A site made largely of exposed backbone and polar side chains poses a hard problem: every group that a binder covers gives up its hydrogen bonds to water and needs something in return. The site studied here, on a putative pre-16S rRNA nuclease from an Actinomycetota bacterium, ran from the charged end of a helix through a short loop into a strand, with a few nonpolar side chains along the way.

Target sequence, possibly one domain of the protein: MRKIGLDVGSRRTGVALSDALCVTAQPFTTIYRSNFDDEVKTLRKLIEDHNVNEVIVGIPYSLNGTVGPQAQLVIDYIAKLRDNLNIPVLEWDERLTTVLAERSLASANLSHNKKKKLVDKVAAALILQSYLDSVQKKGR

Starting nanobody (VHH), numbered sequentially rather than by an antibody scheme: DVQLQASGGGSVQAGGSLRLSCVASQNISDISQMGWYRQVPGSQRERVALINKKGTFYAGSVEGRFTISRDNAKNSIYLQMNNLKPEDSAVYYCRAFLSRDYWGQGTQVTVSS

The two are predicted to dock like this:
């Protein structure tokens, strides 16, 4: 069964999917933020269509590890997802993944808007990949 | 930190029933998602049941036989297991989904033919 990684932003949510063996994470799509009911409906469809058994959501802690305003908004969003999805929703520390995604795209000759959409998906993939690597290291 | 303590395991004949309990050290009313998992030696833990504000969800192998429930006043979740089969034999764990991942200590369930 596959896993979903999410990078929840103010305007967009980046989505990544794992392979069926849960070894690698790939950027998949971007969900435009609108209202929660439409977003969770889109997520339920992805979960069903791709046989997903877990959702991993990055928490944008401050670099010193504290919960700032953006992290609190994502934590509140995760609570709503947990109330509305029938599979586990896990929190994951995302400190540096967005920076790495931006570095990966810095050499690409893309418009500003295309870079933003791709950064969201790449950040989601880095979040999910970090989770998958931790699970393999623990033998689970 | 939340501590979870699972109990109610034991030995039972096939077709029997057991009720597992998981008591939290803190108020669970703010925990939106909790569940039960089980593990057979040499295998990964598998989800058995999940409870959130919208309802309850079950693995296909236990649907119709197992019921998860929640009592916030007692800081507890439960797993009622009916019509038990030998393949239900495992160590059962409760789990809370918070900023950190919290697991209870396991309780052994053994179902004999």
């Amino acid at each position: 069964m596959r896993k979903i990684g999410l990078d929840v932003g103010s305007r967009r949510t980046g989505v990544a999917l794992s392979d069926a063996l849960c070894v690698t994470a790939q950027p998949f799509t971007t969900i435009y933020r609108s209202n929660f009911d439409d977003e969770v409906k889109t997520l339920r469809k992805l979960i069903e269509d791709h046989n997903v058994n877990e959702v991993i959501v990055g928490i944008p802690y401050s670099l010193n590890g504290t919960v700032g305003p953006q992290a609190q908004l994502v934590i509140d969003y995760i609570a709503k997802l947990r109330d509305n999805l029938n599979i586990p929703v896990l929190e994951w520390d995302e400190r540096l993944t967005t920076v790495l995604a931006e570095r990966s795209l810095a050499s690409a000759n893309l418009s500003h808007n295309k870079k933003k959409k791709l950064v969201d998906k790449v950040a989601a993939a880095l979040i999910l990949q970090s989770y998958l690597d931790s699970v393999q290291k623990k033998g689970r | 930190d939340v501590q979870l303590q699972a109990s109610g395991g034991g030995s039972v004949q096939a077709g029997g029933s057991l009720r597992l309990s998981c008591v939290a050290s803190q108020n669970i009313s703010d925990i939106s998602q909790m569940g039960w998992y089980r593990q057979v030696p040499g295998s990964q833990r598998e989800r058995v049941a999940l409870i959130n504000k919208k309802g309850t969800f079950y693995a296909g192998s236990v649907e119709g036989r197992f019921t998860i429930s929640r009592d916030n006043a007692k800081n507890s979740i439960y797993l009622q297991m009916n019509n038990l089969k030998p393949e239900d034999s495992a160590v059962y764990y409760c789990r809370a989904f918070l900023s950190r991942d919290y697991w209870g200590q396991g309780t052994q369930v053994t179902v004999s033919s």

All structures and outcomes here were computed, with no laboratory assay behind any verdict.

In the starting model, the binder's Gln33 in CDR1 and Asn52 in CDR2 hydrogen-bonded to the target's backbone, while CDR3 lay against the target's Arg82, Pro88 and Leu90. Each trial applied mutations to the best design so far, the incumbent, and was judged against it.

## Trial 1: L50F and F57Y

Together, the CDR2 mutations L50F and F57Y were expected to enhance affinity, and both were carried forward. Phe50 covered the target's Asn86, Ile87 and Pro88, as leucine had, and Tyr57 stayed against Asn86.

The contacts changed elsewhere. The binder's Gln33 gained a hydrogen bond to the backbone of target Leu85 and a contact with Pro88, while binder Arg95 formed a salt bridge with target Glu54. Binder Lys53 lost its salt bridge to target Asp83, and binder Phe97 its backbone hydrogen bond to target Arg82. The larger side chains may have reseated the nanobody, but neither could be credited alone.

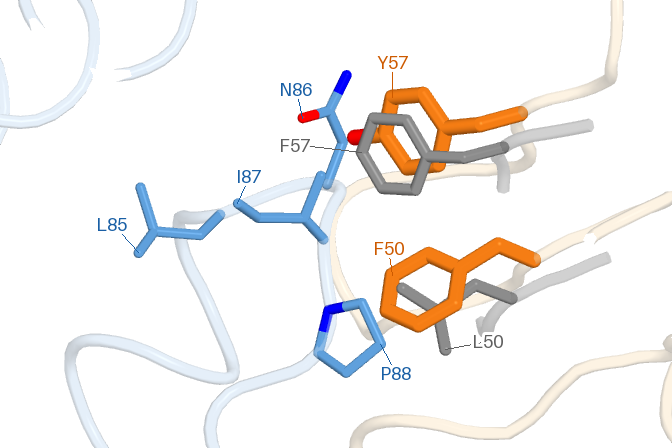
L50F and F57Y beside target residues Leu85 to Pro88, with old side chains in gray, new ones in orange and target residues in blue. In every panel, a dashed line is a polar contact in that particular model; some don't hold up in repeat predictions, and the text doesn't count them.

## Trial 2: L98G

L98G, in CDR3, was expected to enhance affinity greatly, and it joined the incumbent. Leucine and glycine both hydrogen-bonded through their backbone to the target's Arg82, so the contacts did not explain the gain. Glycine can adopt backbone angles that are unfavorable for other residues, and may have let the loop make the same bond with less strain.

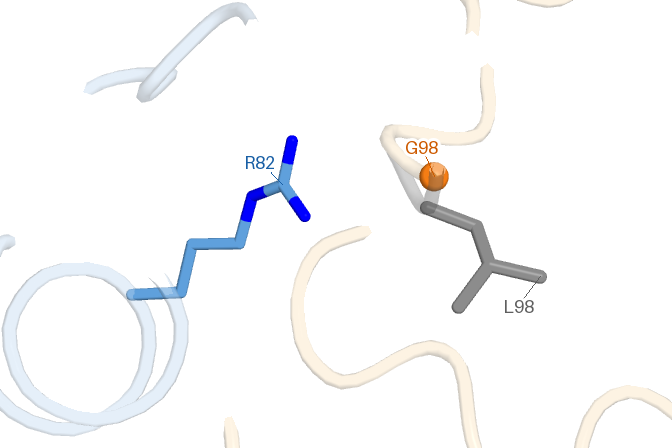
L98G next to the target's Arg82.

## Trial 3: K53R and F97L

Predicted affinity rose with K53R and F97L, and the incumbent took on both. In CDR2, Lys53 had only rested against the target's Asp83, whereas Arg53 also formed a salt bridge, a pairing well suited to its broad guanidinium group. In CDR3, Leu97 kept phenylalanine's contacts with the target's Pro88 and Leu90 and recovered the backbone hydrogen bond to Arg82.

The binder's Lys54 also gained a hydrogen bond to target Asn84, and binder Arg95 came to lie against target Pro88. Either mutation, or both, could have supplied the benefit.

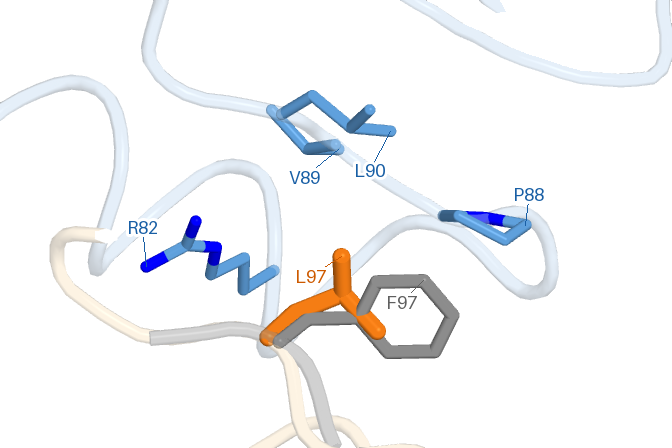
F97L with the target's Arg82, Pro88, Val89 and Leu90.

## Trial 4: F50Y

F50Y was expected to reduce affinity sharply and was discarded. Phe50 had lain across the target's Asn86, Ile87 and Pro88, but the tyrosine variant could not be placed reliably, which left no new contacts to interpret. Since tyrosine adds only a hydroxyl, that group plausibly lacked either room or a hydrogen-bonding partner against the loop.

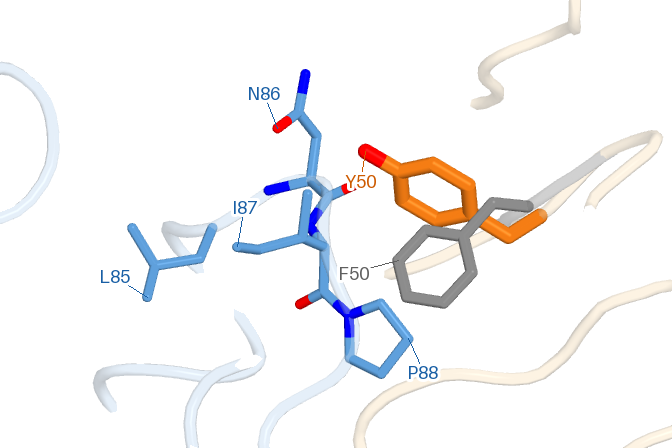
F50Y laid onto the incumbent's pose, beside target residues Leu85 to Pro88.

## Trial 5: G98S and D101E

A large predicted loss of affinity followed the CDR3 mutations G98S and D101E, so the incumbent stood. Gly98 had made its backbone bond to target Arg82, and Asp101 had touched target Leu90. The variant gave no trustworthy complex. Serine may have restricted the loop, or the longer glutamate may have fitted poorly beside the nonpolar leucine.

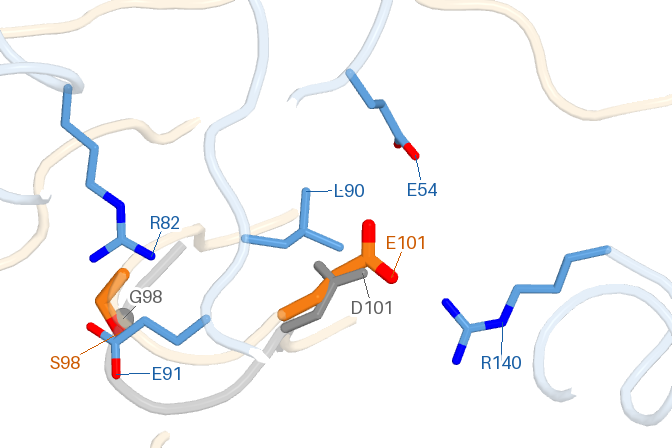
G98S and D101E overlaid on the incumbent's pose, with the target's Glu54, Arg82, Leu90, Glu91 and Arg140.

## Trial 6: S32N and S99A

Combining S32N with S99A was expected to reduce affinity substantially, and neither was kept. In the incumbent, Ser32 of CDR1 hydrogen-bonded to the target's Asp83, while Ser99 of CDR3 only grazed the target's Glu91. The variant's position on the target was uncertain. Asparagine is longer than serine and might have missed the geometry needed at Asp83, although an effect of alanine on CDR3 could not be excluded.

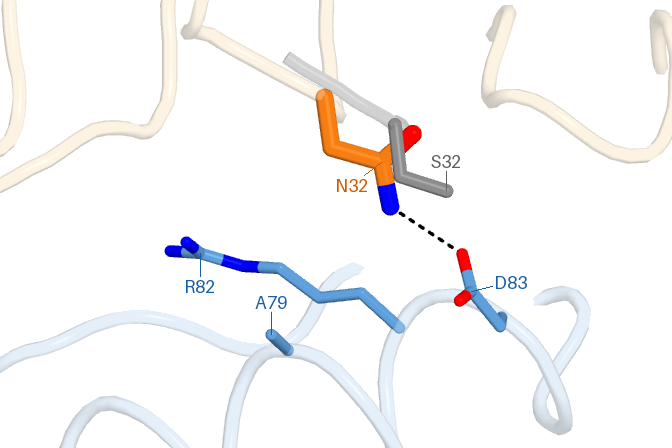
S32N near the target's Ala79, Arg82 and Asp83.

## Trial 7: L97W

With L97W, expected affinity fell steeply, and leucine stayed. Tryptophan still covered the target's Pro88 and Leu90, but the backbone bond to Arg82 disappeared. So did the hydrogen bonds from binder Ser32 to target Asp83 and from binder Gln33 to the backbone of target Arg82 and Leu85.

New contacts did not compensate: the binder's framework Arg47 reached target Pro88 and the backbone of target Asn53, and binder Arg95 hydrogen-bonded to target Tyr131. The bulky indole probably shifted the nanobody away from the helix end, illustrating how a side chain can keep its own partners while disturbing those of others.

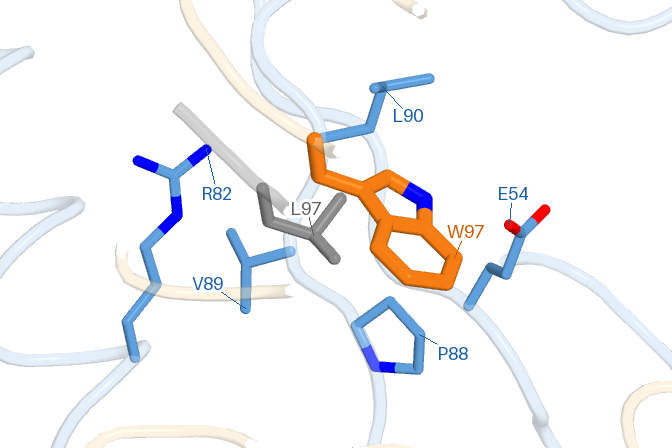
L97W among the target's Glu54, Arg82, Pro88, Val89 and Leu90.

## Trial 8: R53H and G98K

R53H and G98K were expected to reduce affinity severely and were dropped. No dependable model showed what became of Arg53's salt bridge to target Asp83 or Gly98's backbone bond to target Arg82. Histidine is shorter than arginine and mostly neutral, making it a poorer partner for aspartate. Lysine would remove glycine's flexibility and bring a positive charge near Arg82. Either could have been responsible.

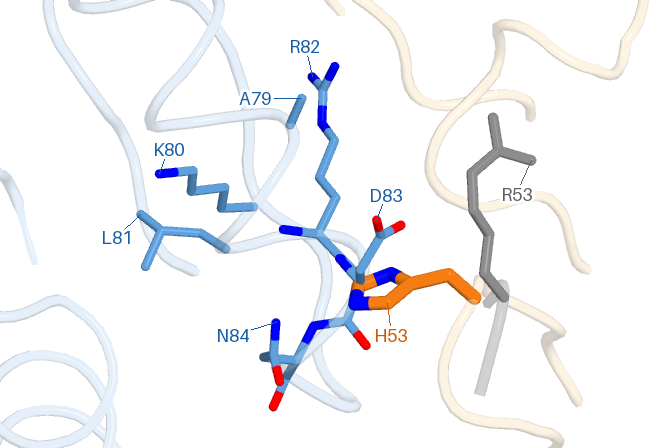
R53H superimposed on the incumbent's pose, along target residues Ala79 to Asn84.

## Trial 9: F50Y and N52L

Pairing F50Y with N52L gave far lower predicted affinity, leaving the incumbent unchanged. Phe50 had covered the target's loop, and Asn52 had hydrogen-bonded to the backbone of target Arg82 and Leu85. The variant had no well-defined binding mode. A leucine side chain cannot make those bonds, but F50Y had already been very costly alone, so the effect of N52L remained unknown.

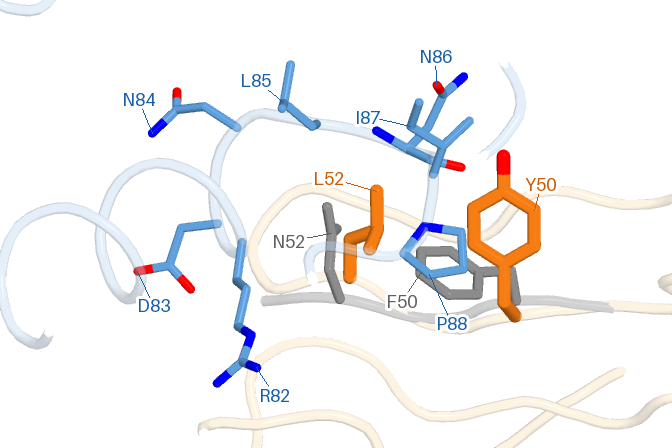
N52L and F50Y laid onto the incumbent's pose, with target residues Arg82 to Pro88.

## Trial 10: F50H

F50H was expected to reduce affinity, though less drastically than F50Y, and was not retained. Histidine preserved the contacts with the target's Asn86 and Pro88 but lost the one with Ile87. Its smaller, more polar ring probably covered the loop less well. With leucine workable at the start and tyrosine strongly disfavored, the position appeared to prefer a nonpolar side chain no longer than phenylalanine.

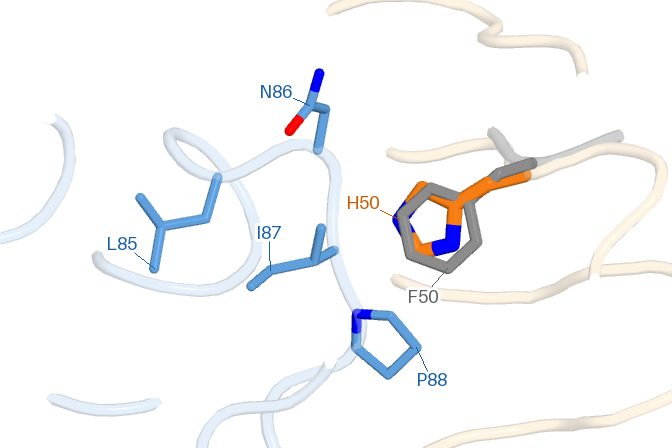
F50H beside the target's Leu85, Asn86, Ile87 and Pro88.

## Trial 11: Q33F and S99D

The prediction for Q33F with S99D was a major reduction in affinity, and the pair was rejected. Gln33 had hydrogen-bonded to the target's backbone at Arg82, Leu85, Ile87 and Val89 while resting against Arg82 and Pro88. No credible complex emerged for the variant. Phenylalanine could not have replaced those bonds, but aspartate at binder position 99 might also have been repelled by target Glu91, which serine had only brushed.

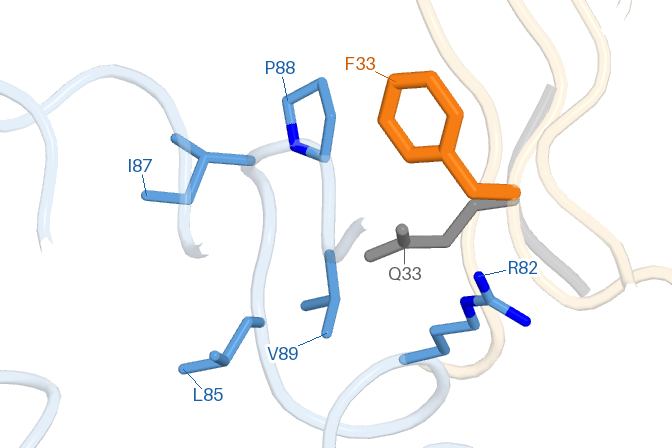
Q33F overlaid on the incumbent's pose, with the target's Arg82, Leu85, Ile87, Pro88 and Val89.

## Trial 12: Q33M

On its own, Q33M was expected to reduce affinity greatly, so glutamine remained. The variant could not be positioned with confidence. Methionine resembles glutamine in size and flexibility but lacks the amide that had bonded to the target's backbone. This cleaner comparison suggested that filling the space was insufficient, and that the backbone groups covered here needed a polar partner.

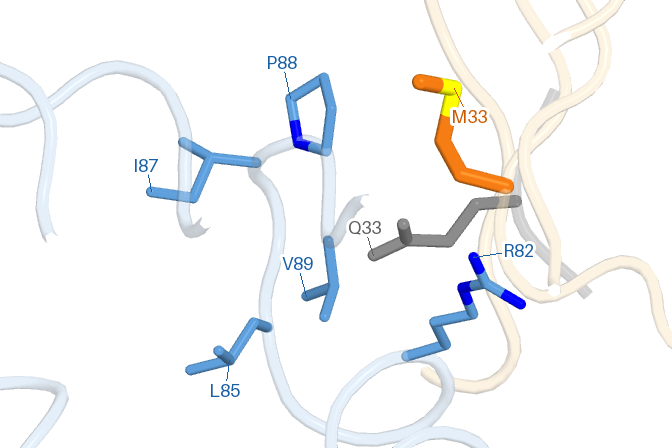
Q33M in the incumbent's pose, among the target's Arg82, Leu85, Ile87, Pro88 and Val89.

## Trial 13: R53S

Modelled affinity dropped sharply with R53S, which was set aside. Arg53 had offered the target's Asp83 both a contact surface and an opposite charge, whereas the serine variant yielded no reliable arrangement. Short and neutral, serine was probably unable to supply either.

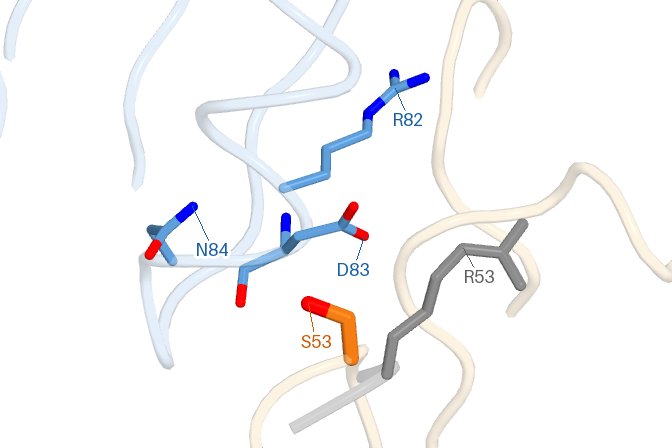
R53S superimposed on the incumbent's pose, near the target's Arg82, Asp83 and Asn84.

## Trial 14: R95M

The CDR3 mutation R95M was expected to reduce affinity by a wide margin, and the incumbent held. Arg95 had formed a salt bridge with the target's Glu54 while leaning on Pro88. Methionine can imitate arginine's nonpolar stem but not its charged tip. Loss of the salt bridge was therefore a likely cause, although the variant's placement was too uncertain to confirm it.

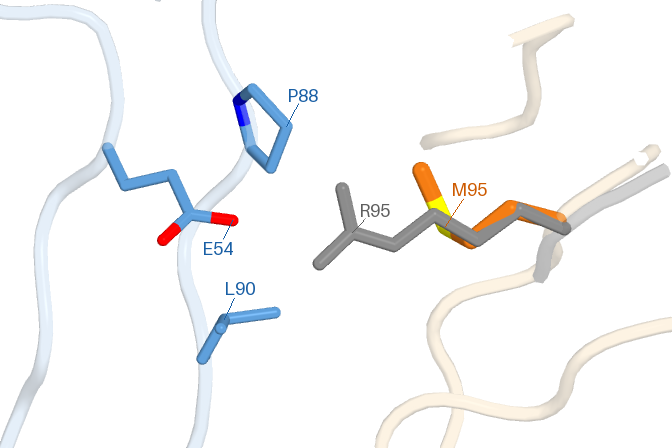
R95M with the target's Glu54, Pro88 and Leu90.

## Trial 15: R95L and S99H

R95L and S99H together brought a large fall in expected affinity and were not adopted. Leu95 still touched the target's Pro88 but made no salt bridge to Glu54, and His99, like serine, scarcely met target Glu91. Binder Gln33 also lost its contact with Pro88, and binder Leu97 its backbone bond to target Arg82. The result fitted a need for charge at position 95, though histidine may have contributed.

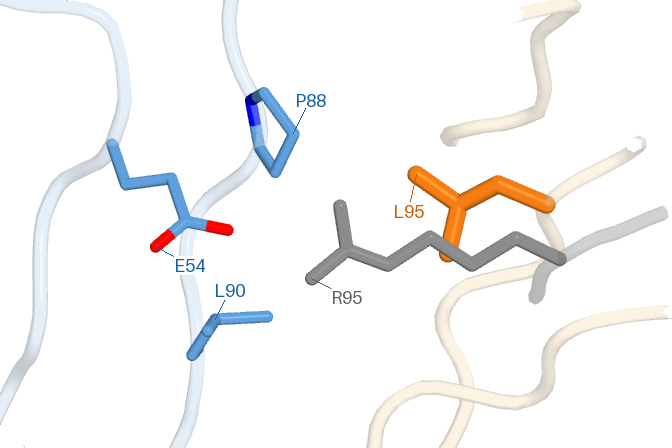
R95L beside the target's Glu54, Pro88 and Leu90.

## Trial 16: R95K

R95K was expected to reduce affinity strongly, and arginine was kept. Lysine preserved the positive charge, yet no convincing complex was found in which to check the former contacts with target Glu54 and Pro88. Taken with methionine and leucine, this suggested that the position needed arginine's reach and flat, hydrogen-bonding tip as well as its charge.

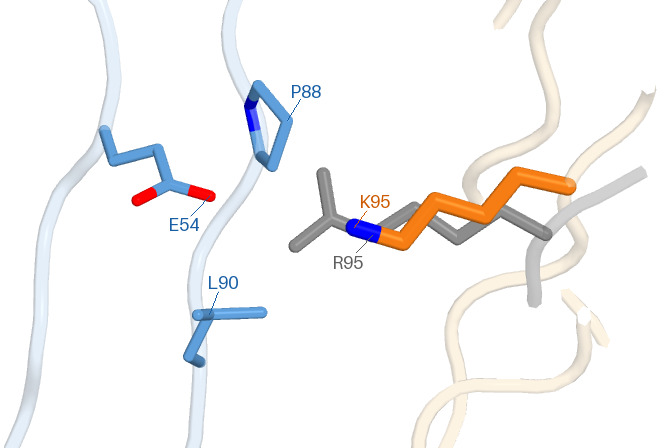
R95K near the target's Glu54, Pro88 and Leu90.

## Trial 17: R53K and G98A

For R53K with G98A, predicted affinity was far below the incumbent's, and both were discarded. The model was too uncertain to show whether the salt bridge to target Asp83 or the backbone bond to target Arg82 survived. Lys53 had been workable in earlier incumbents, which cast some suspicion on the loss of glycine, but the two effects were not separated.

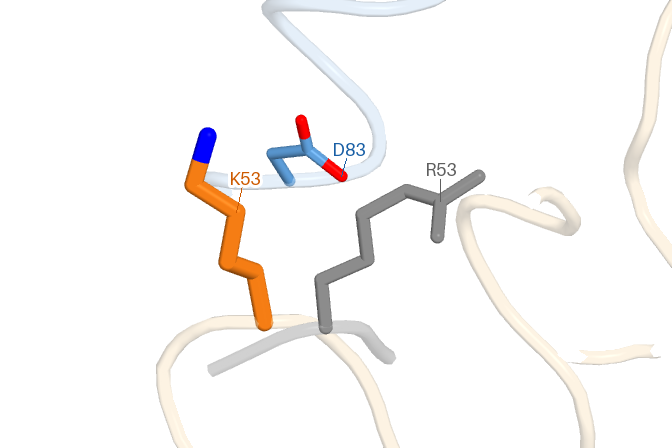
R53K next to the target's Asp83.

## What this target asked of a binder

The best design overall came from trial 3. It carried L50F, K53R, F57Y, F97L and L98G, had a confidently modelled interface, and was expected to have far higher affinity than the starting nanobody.

Final sequence: DVQLQASGGGSVQAGGSLRLSCVASQNISDISQMGWYRQVPGSQRERVAFINRKGTYYAGSVEGRFTISRDNAKNSIYLQMNNLKPEDSAVYYCRALGSRDYWGQGTQVTVSS

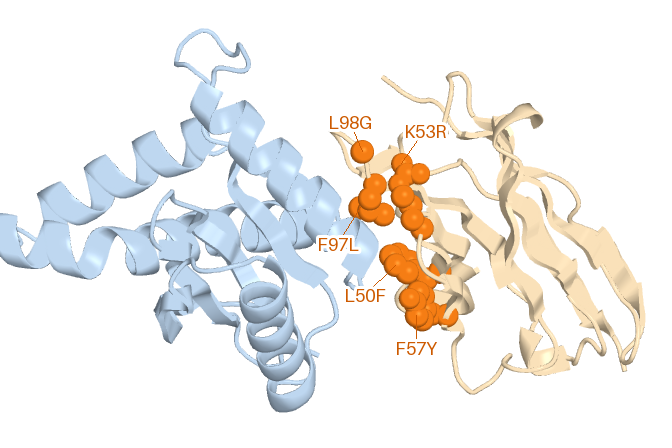
The whole final complex, with the target in pale blue, the binder in pale orange and side chains that differ from the start as orange spheres.

The predictions favored a binder that met the target's exposed backbone with amides, at Gln33 and, less directly tested, Asn52. They favored arginine at binder positions 53 and 95, paired with the target's Asp83 and Glu54 respectively. Around the target's Pro88 they preferred closely fitting nonpolar side chains, Phe50 and Leu97, with flexible Gly98 alongside. The binder's Ser32, Arg47, Lys54, Tyr57 and Asp101 added contacts whose individual worth was not isolated.

The changes to avoid, by these predictions, were a polar ring at binder position 50, tryptophan's bulk at 97, a nonpolar residue at 33, a short neutral one at 53, and replacement of Arg95 even by lysine. Every variant that restored a side chain at 98 also fared much worse, although always in the company of another mutation.